A tryptophan on one of the target's strands is the most distinctive residue of this site, offering a broad aromatic face beside helices and loops. The target is a chalcone isomerase domain-containing protein from Leucothrix, possibly just one domain of it, and the binder is a 119-residue nanobody.

Target sequence: MKYVLTLTSLLFLLVSFNASATTNHLKTVGKAEMRWLLFPLYQVELKTADGRYQQNQYPQTLDILYRRNIDKQDLLTATDNQWQRLGIGMAQRQQWITQLGSIWPSIKRGDKLGFNIAADGSNNFSYNGKNIGGVNDAKFGESFLAIWLSPKTSQPGVRQLLIGLTN

Starting nanobody: QVQLQESGGGLVQSGGSLRLSCAASRNIDSFLSVGWYRQAPGNQRELVASITSSGLTIYVDSVKGRFTISRDIAENTVYLQMNSLNPEDTAVYYCKGFLIALGGFLSYWGKGTQVTVSS

Folding the sequences together gives this model.
Amino acid sequence: MKYVLTLTSLLFLLVSFNASATTNHLKTVGKAEMRWLLFPLYQVELKTADGRYQQNQYPQTLDILYRRNIDKQDLLTATDNQWQRLGIGMAQRQQWITQLGSIWPSIKRGDKLGFNIAADGSNNFSYNGKNIGGVNDAKFGESFLAIWLSPKTSQPGVRQLLIGLTN
Amino acid sequence: QVQLQESGGGLVQSGGSLRLSCAASRNIDSFLSVGWYRQAPGNQRELVASITSSGLTIYVDSVKGRFTISRDIAENTVYLQMNSLNPEDTAVYYCKGFLIALGGFLSYWGKGTQVTVSS
């Protein structure tokens, strides 16, 4: 605390360009925590430019803080299952899962996986703050977020919290 | 890619015992729970017992005191010790691994092992 000036000065030197940083402009729409019995599994947060959710209005960022280890193959399998449930066709799922297999690492407890759709509609994943790539397909970003944000999501309570309808 | 393989089923007389094994192709600690389910002909698949990653066990009332679920993390195997079997325990027994990833639940099932209890 007595080094607050030093930390502030360090942050001010590193953040003196932050007036142009995009993350400083995103506002939380909602947060949710997924639990099973007494076990916290992950926390998820949706952010937008104005803190309101509107379908197909970008930028949108979904940040996931994991509370358990998850192998990459399980992440891919879970994504494919959710897309199948949402009605996405097999050919499209196979194409996207293949690309995700080259992007995603396995998750360790405490890791953060972020997903951003920029204002221009391009998408990108981050892993613990590091850019790890995106999928160059205009349909991918919304389809990935639909896992949580579709009215047909398998987790309607999580959706309501993420889009700011229930606190 | 994840495989669960059950073994230890068979024919046993009423009052007898069997031990089922569920061998996983990966670290069983990666699941939130591993459980046993059973399905008799004409019935829906029902939970029998499960064990969580922290070791919490759950049993359906009809098997409490007779069945014990356990695990060997080093061998990636979950066991179901079934004692005092009766003909109503006759079913195909399935192993299920359960976890959550990326906004949803994920289940892996074994192919099942037949348990037949004769009177």
């Amino acid at each position: 605390m007595k080094y607050v000036l030093t930390l502030t000065s360090l942050l001010f030197l590193l953040v003196s360009f932050n007036a142009s940083a995009t993350t400083n402009h995103l506002k939380t729409v909602g947060k949710a925590e997924m639990r099973w019995l007494l076990f916290p599994l992950y926390q998820v947060e949706l952010k937008t430019a104005d803190g309101r959710y509107q379908q197909n209005q970008y930028p949108q960022t979904l940040d996931i803080l994991y509370r358990r280890n998850i192998d990459k193959q399980d992440l891919l399998t879970a994504t494919d299952n959710q897309w199948q449930r949402l009605g996405i066709g097999m050919a499209q799922r196979q194409q996207w899962i293949t690309q995700l297999g080259s992007i995603w690492p396995s998750i360790k407890r405490g890791d953060k996986l972020g997903f951003n759709i920029a204002a221009d509609g391009s998408n990108n994943f981050s892993y613990n703050g590091k850019n790890i790539g995106g999928v160059n397909d205009a349909k991918f970003g919304e389809s990935f977020l639909a896992i949580w944000l579709s009215p047909k999501t398998s987790q309607p309570g999580v959706r309501q919290l993420l889009i700011g309808l229930t606190n | 890619q994840v495989q669960l393989q059950e073994s230890g089923g068979g024919l046993v007389q009423s009052g007898g015992s069997l031990r089922l094994s569920c061998a996983a192709s990966r670290n069983i600690d990666s699941f939130l729970s591993v459980g046993w389910y059973r399905q008799a002909p004409g019935n829906q698949r029902e939970l029998v017992a499960s064990i969580t990653s922290s070791g919490l066990t759950i049993y359906v009332d009809s098997v409490k005191g007779r069945f014990t679920i356990s695990r060997d993390i080093a061998e990636n195997t979950v066991y179901l010790q079934m004692n005092s079997l009766n003909p109503e325990d006759t079913a195909v027994y399935y192993c299920k691994g359960f976890l959550i990833a990326l906004g949803g639940f994920l289940s892996y099932w074994g192919k099942g092992t037949q348990v037949t209890v004769s009177s």

Every structure and binding outcome here is a computer prediction, with nothing measured. Numbering runs sequentially along each chain, not by an antibody scheme. All changes are to the nanobody, and each trial is compared with the baseline, the best design so far.

## Trial 1

What does Leu99Ile + Leu106Ala + Tyr108Phe do in CDR3? It is predicted to weaken binding. The changes reshape one leucine, shorten another and remove a hydroxyl, but neither the start nor the variant has a reliable pose, so contacts cannot say why.

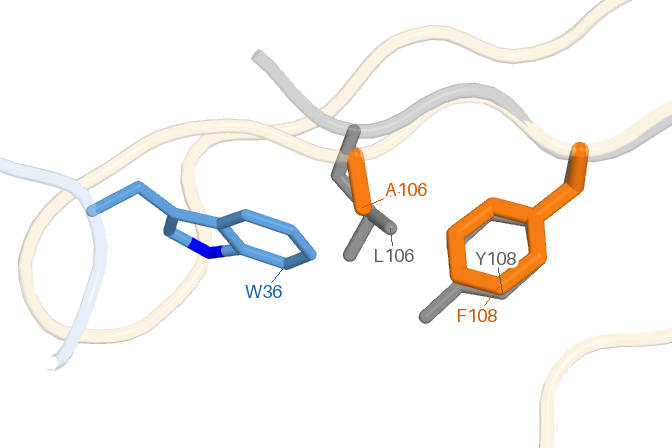
Leu106Ala and Tyr108Phe near target Trp36, with the old binder laid onto the new pose; old side chains are gray, new ones orange and target residues blue. Each close-up shows one of several predicted models, with close polar atoms joined by dashes; the discussion ignores those that don't recur across predictions.

## Trial 2

What about two prolines in CDR3, Ala101Pro + Gly103Pro? Predicted binding strengthens greatly, and the pair enters the baseline. A credible pose appears: Pro101 rests against target Ile70 and Asp74, and Pro103 against target Ala78, Thr79, Gln82, Ile147 and Trp148. Proline restricts the backbone and offers a nonpolar ring, so the pair may hold the loop in a shape that fits these helices.

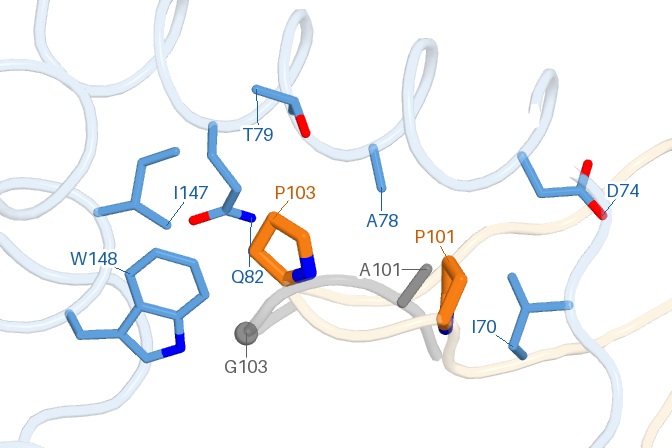
Ala101Pro and Gly103Pro with target Ile70, Asp74, Ala78, Thr79, Gln82, Ile147 and Trp148.

## Trial 3

How does Ile58Asn, in CDR2, fare? It is predicted to strengthen binding and is kept. Neither side chain touches the target consistently, so the effect seems indirect. Elsewhere, binder Leu32 reaches target Phe39, a backbone hydrogen bond to target Tyr66 passes from Leu102 to Pro101, and Leu102 leaves target Tyr42 and replaces Pro103 against target Ala78.

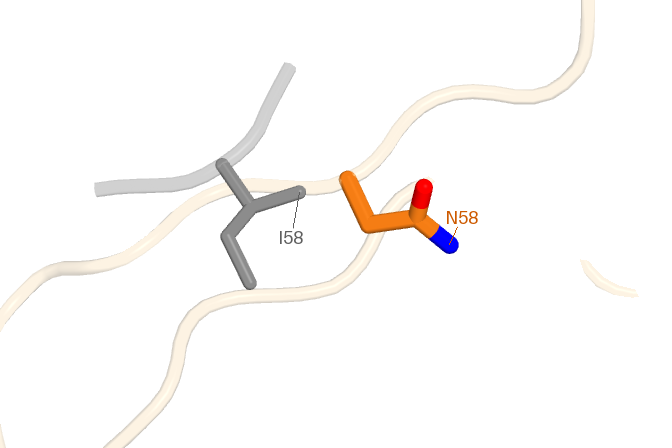
Ile58Asn, with no target residue close enough to draw.

## Trial 4

What follows from Ser30Asp + Phe31Gly + Ser53Asp, across CDR1 and CDR2? Binding is predicted to weaken sharply. All three original residues graze target Arg68, and Ser53 also brushes target Phe39. Acids might seem to suit an arginine, yet no dependable pose remains. Glycine may loosen CDR1, or Asp53 may sit poorly beside the aromatic ring.

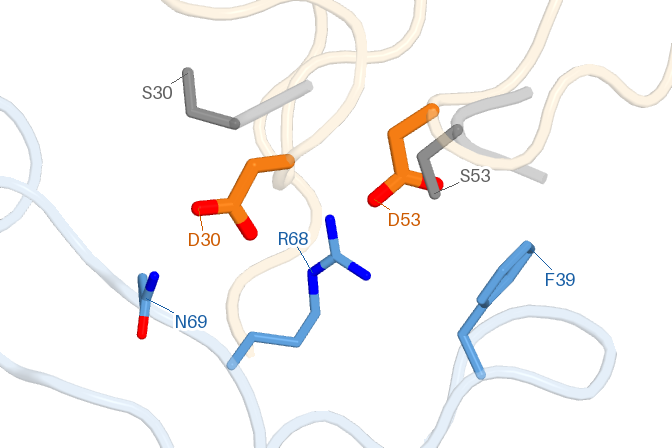
Ser30Asp and Ser53Asp laid onto the earlier pose, near target Phe39, Arg68 and Asn69.

## Trial 5

And Ser53Asn + Ile100Trp + Pro103Ser? The prediction is much weaker binding, with the pose uncertain. In the baseline, Ile100 lies against target Trp36 and Leu41, while Pro103 touches target Ile147, Trp148 and Gln155 and hydrogen-bonds through its backbone to target Gln82. Tryptophan may crowd the first patch and serine underfill the second, though Asn53 could also contribute.

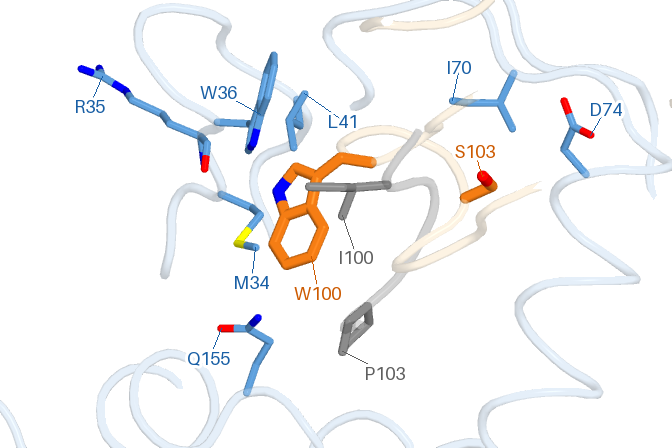
Ile100Trp and Pro103Ser laid onto the earlier pose, with target residues including Trp36, Leu41 and Gln155.

## Trial 6

How does CDR3 respond to Phe98Leu + Gly104Ser + Tyr108Asn? Modelled binding weakens greatly, and the pose becomes unreliable. Three interactions are disturbed at once: Phe98 against target Trp36, the Gly104 backbone hydrogen bond to target Ser154, and Tyr108 packing and hydrogen bonding with target Asp74. This trial cannot apportion the blame.

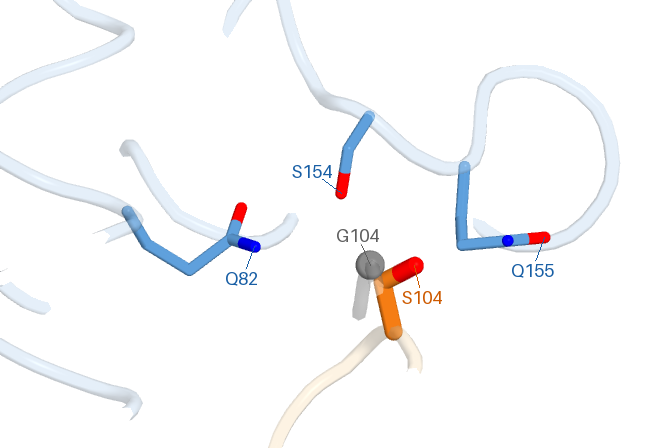
Gly104Ser beside target Gln82, Ser154 and Gln155.

## Trial 7

What happens with Ser30Asp + Ser53Ile + Phe98Met, one change in each CDR? The trio is predicted to strengthen binding and joins the baseline. Where the serines only skimmed the target, Asp30 makes a backbone hydrogen bond to target Arg68, despite the nearby like charge of target Asp71, and Ile53 packs against target Phe39, which binder Leu32 releases. Met98 keeps the contact with target Trp36. A nonpolar partner plausibly suits Phe39, but no single change can claim the gain.

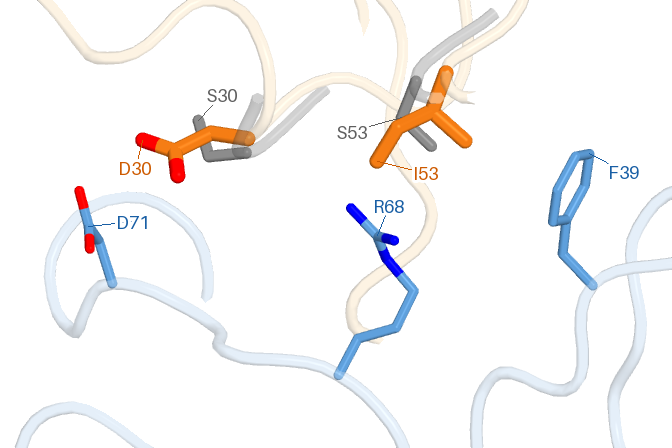
Ser30Asp and Ser53Ile with target Phe39, Arg68 and Asp71.

## Trial 8

Where does Thr52Phe + Ile100Glu + Gly104Ala lead? To far weaker predicted binding, in a different pose. Thr52 and Ile100 both touch target Trp36 in the baseline. Now Phe52 meets target Leu76, Thr77, Asp80 and Ile97, Glu100 has no lasting partner, and the backbone at 104 bonds to target Arg68 instead of Ser154. Putting a charge into a hydrophobic patch is one likely cost.

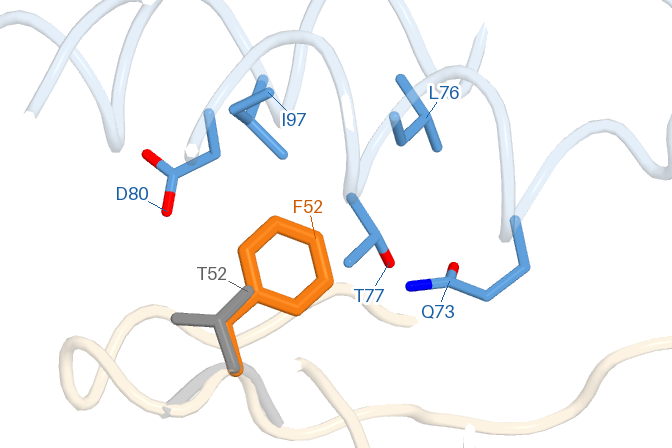
Thr52Phe near target Leu76, Thr77, Asp80 and Ile97, with the old binder laid onto the new pose.

## Trial 9

What do two branched side chains, Gly104Val + Phe105Ile, bring to CDR3? They are predicted to weaken binding. Val104 packs against target Ala78 and Gln82, the hydrogen bond to target Ser154 shifts to Pro103, and Ile105 gives up phenylalanine's faint touch on target Trp36. Backbone bonds from Asp30 to target Arg68 and Pro101 to target Tyr66 disappear, perhaps outweighing the added packing.

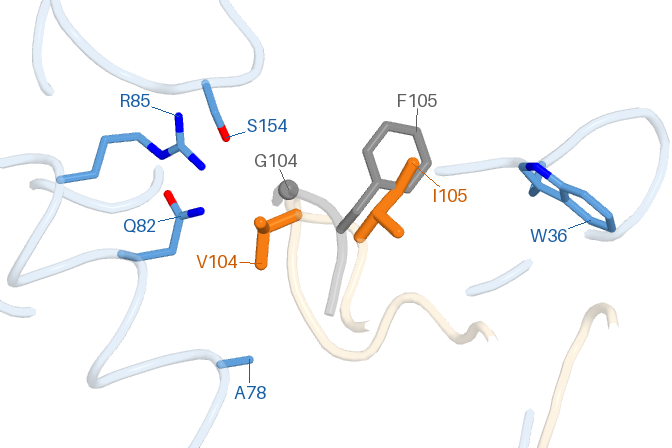
Gly104Val and Phe105Ile with target Trp36, Ala78, Gln82, Arg85 and Ser154.

## Trial 10

How about Asp30Thr + Leu32Gly in CDR1? Computed binding weakens markedly. Thr30 escapes the like charge of target Asp71 but trades the hydrogen bond to target Arg68 for contact with target Asn69. Leu32 spans target Trp36, Leu41 and Arg68, whereas glycine scarcely reaches Trp36, probably leaving a gap. Pro101 also loses target Asp74.

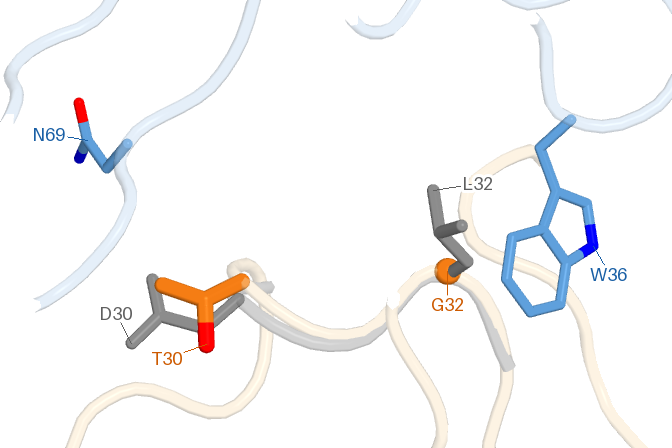
Asp30Thr and Leu32Gly near target Trp36 and Asn69, with the old binder laid onto the new pose.

## Trial 11

What if three leucines become aromatic, as Leu32Trp + Leu102Tyr + Leu106Tyr? Binding is expected to weaken greatly, and no trustworthy pose emerges. Besides Leu32 on the strand patch, the baseline has Leu102 among target Leu75, Ala78, Thr79 and Trp148, and Leu106 against target Asp74 and Thr77. At least one of these spaces may be too tight for a ring.

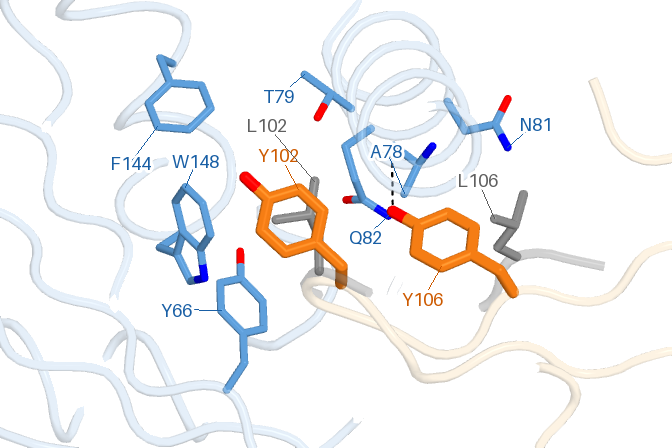
Leu102Tyr and Leu106Tyr with target residues including Tyr66, Ala78, Thr79 and Trp148.

## Trial 12

Does Thr52Val, in CDR2, make a difference? Predicted binding is essentially unchanged, so the baseline keeps threonine. These similarly shaped side chains both lie against target Trp36, suggesting that the hydroxyl matters little.

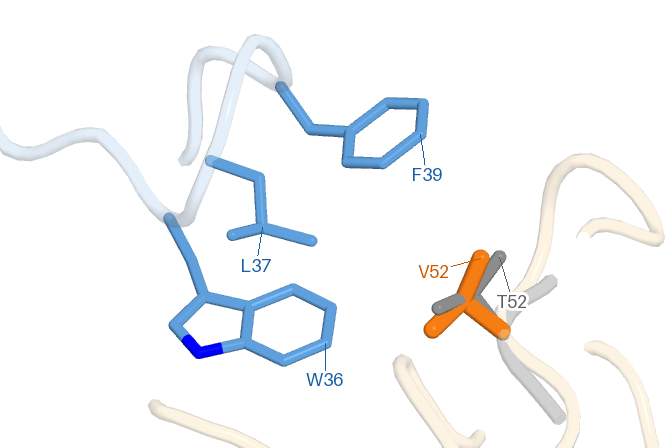
Thr52Val beside target Trp36, Leu37 and Phe39.

## Trial 13

What does Tyr108Ser do on its own? It is predicted to weaken binding severely. Tyrosine both packs against target Asp74 and hydrogen-bonds to it, while serine holds no contact. Serine has a hydroxyl too, but apparently lacks the reach to use it.

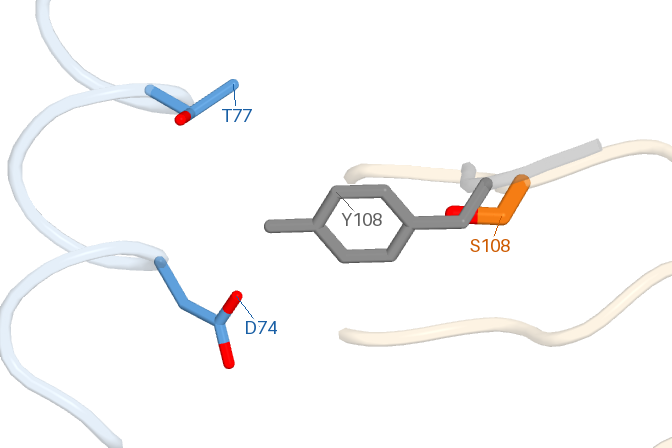
Tyr108Ser near target Asp74 and Thr77.

## Trial 14

And Arg26Lys + Ser54Phe, in CDR1 and CDR2? Modelled binding stays about level, and neither is adopted. Lysine preserves arginine's salt bridges to target Asp71 and Asp74, so either positive charge seems to serve. Phe54 touches target Phe39 as serine does, but Ile53 loses that contact, and Asp30 approaches the like charge of target Asp74.

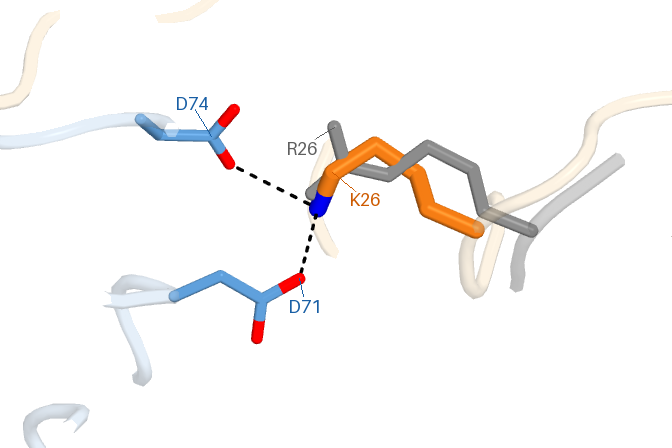
Arg26Lys with target Asp71 and Asp74.

## Trial 15

What comes of Ser33Leu + Tyr108Lys? The pair is predicted to weaken binding. Leu33 retains serine's contact with target Trp36. Lys108 forms a salt bridge to target Asp74, but the tyrosine's packing goes, and so does Pro101's contact with that aspartate. Charge may replace the ring only partly, although Leu33 could share responsibility.

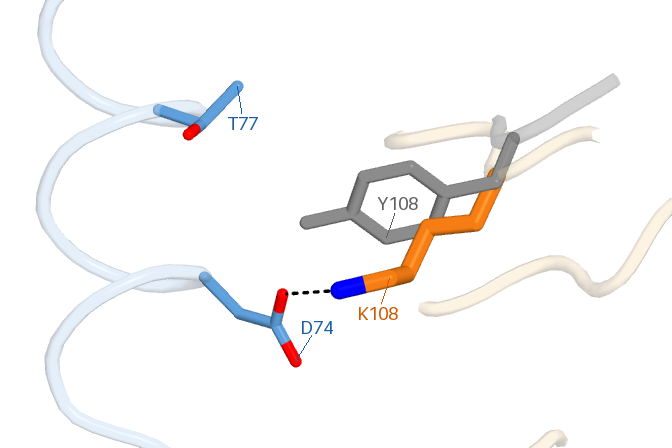
Tyr108Lys near target Asp74 and Thr77.

## Trial 16

How does a larger side chain fare in Met98Trp? Binding weakens in the prediction. Tryptophan meets target Trp36 just as methionine does, but binder Ser33 loses its contact there. The bulky ring may displace a neighbor without adding much itself.

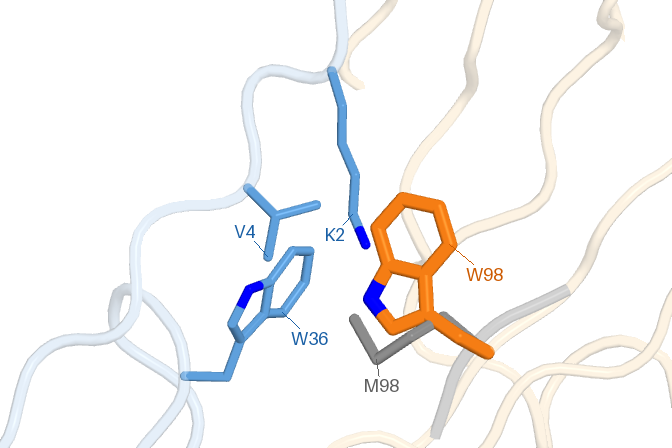
Met98Trp with target Lys2, Val4 and Trp36.

## Trial 17

What about Asp29Met + Gly104Phe? Predicted binding weakens substantially. Met29 keeps the backbone hydrogen bond to target Arg68. Phe104 exchanges the bond to target Ser154 for packing against target Gln82, Ile147, Trp148 and Gln155. Meanwhile, Pro103 swaps target Ile147 for Tyr42, and Pro101 loses its bond to target Tyr66. The ring seems to take over Pro103's space and shift the loop.

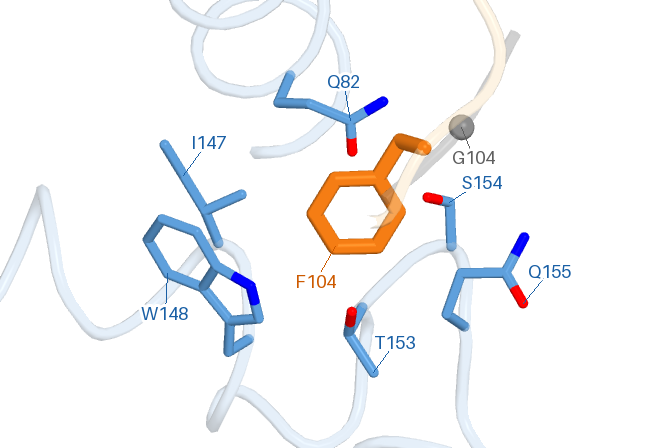
Gly104Phe with target residues including Gln82, Ile147, Trp148, Ser154 and Gln155.

## Trial 18

What does Tyr108Asn do by itself? It is predicted to weaken binding greatly. Asparagine only grazes target Asp74, and a new contact between Ile100 and target Met34 does not compensate. As with serine, a short polar side chain seems unable to supply tyrosine's reach and packing.

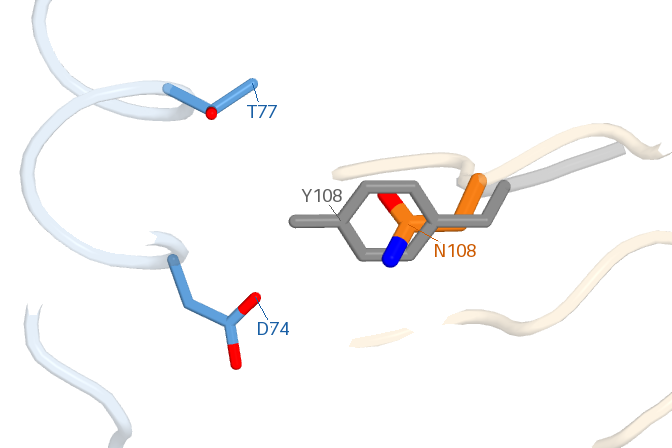
Tyr108Asn near target Asp74 and Thr77.

## What the target wants

The best design comes from trial 7 and carries Ser30Asp + Ser53Ile + Ile58Asn + Phe98Met + Ala101Pro + Gly103Pro. It is predicted to bind far more strongly than the start, with a confidently modelled interface.

Final nanobody: QVQLQESGGGLVQSGGSLRLSCAASRNIDDFLSVGWYRQAPGNQRELVASITISGLTNYVDSVKGRFTISRDIAENTVYLQMNSLNPEDTAVYYCKGMLIPLPGFLSYWGKGTQVTVSS

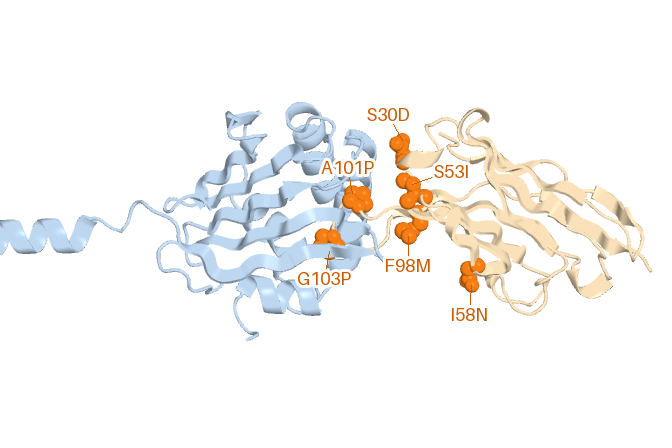
The whole final complex, with the target pale blue, the binder pale orange and side chains that differ from the start as orange spheres.

The predictions favor a CDR3 with Pro101, Leu102 and Pro103 fitted against the target's helices, and backbone hydrogen bonds to target Tyr66, Gln82 and Ser154. Glycine is preferred at binder position 104: every variant replacing it fares worse, though each carries other changes too.

On the strands, they favor moderate nonpolar side chains: binder Leu32, Met98 and Ile100 around target Trp36, and Ile53 against target Phe39. Binder position 52 accepts threonine or valine.

Target Asp74 is best met by binder Tyr108, supported by Leu99, Leu106 and a positive charge at 26 that also pairs with target Asp71. The backbones of binder Asp29 and Asp30 hold target Arg68, and Asn58 helps without direct contact.

The clearest things to avoid are short polar residues at binder position 108 and tryptophan at 98. Combined changes also argue, less firmly, against charge or extra bulk at 100, glycine at 32, and aromatic rings in place of the interface leucines.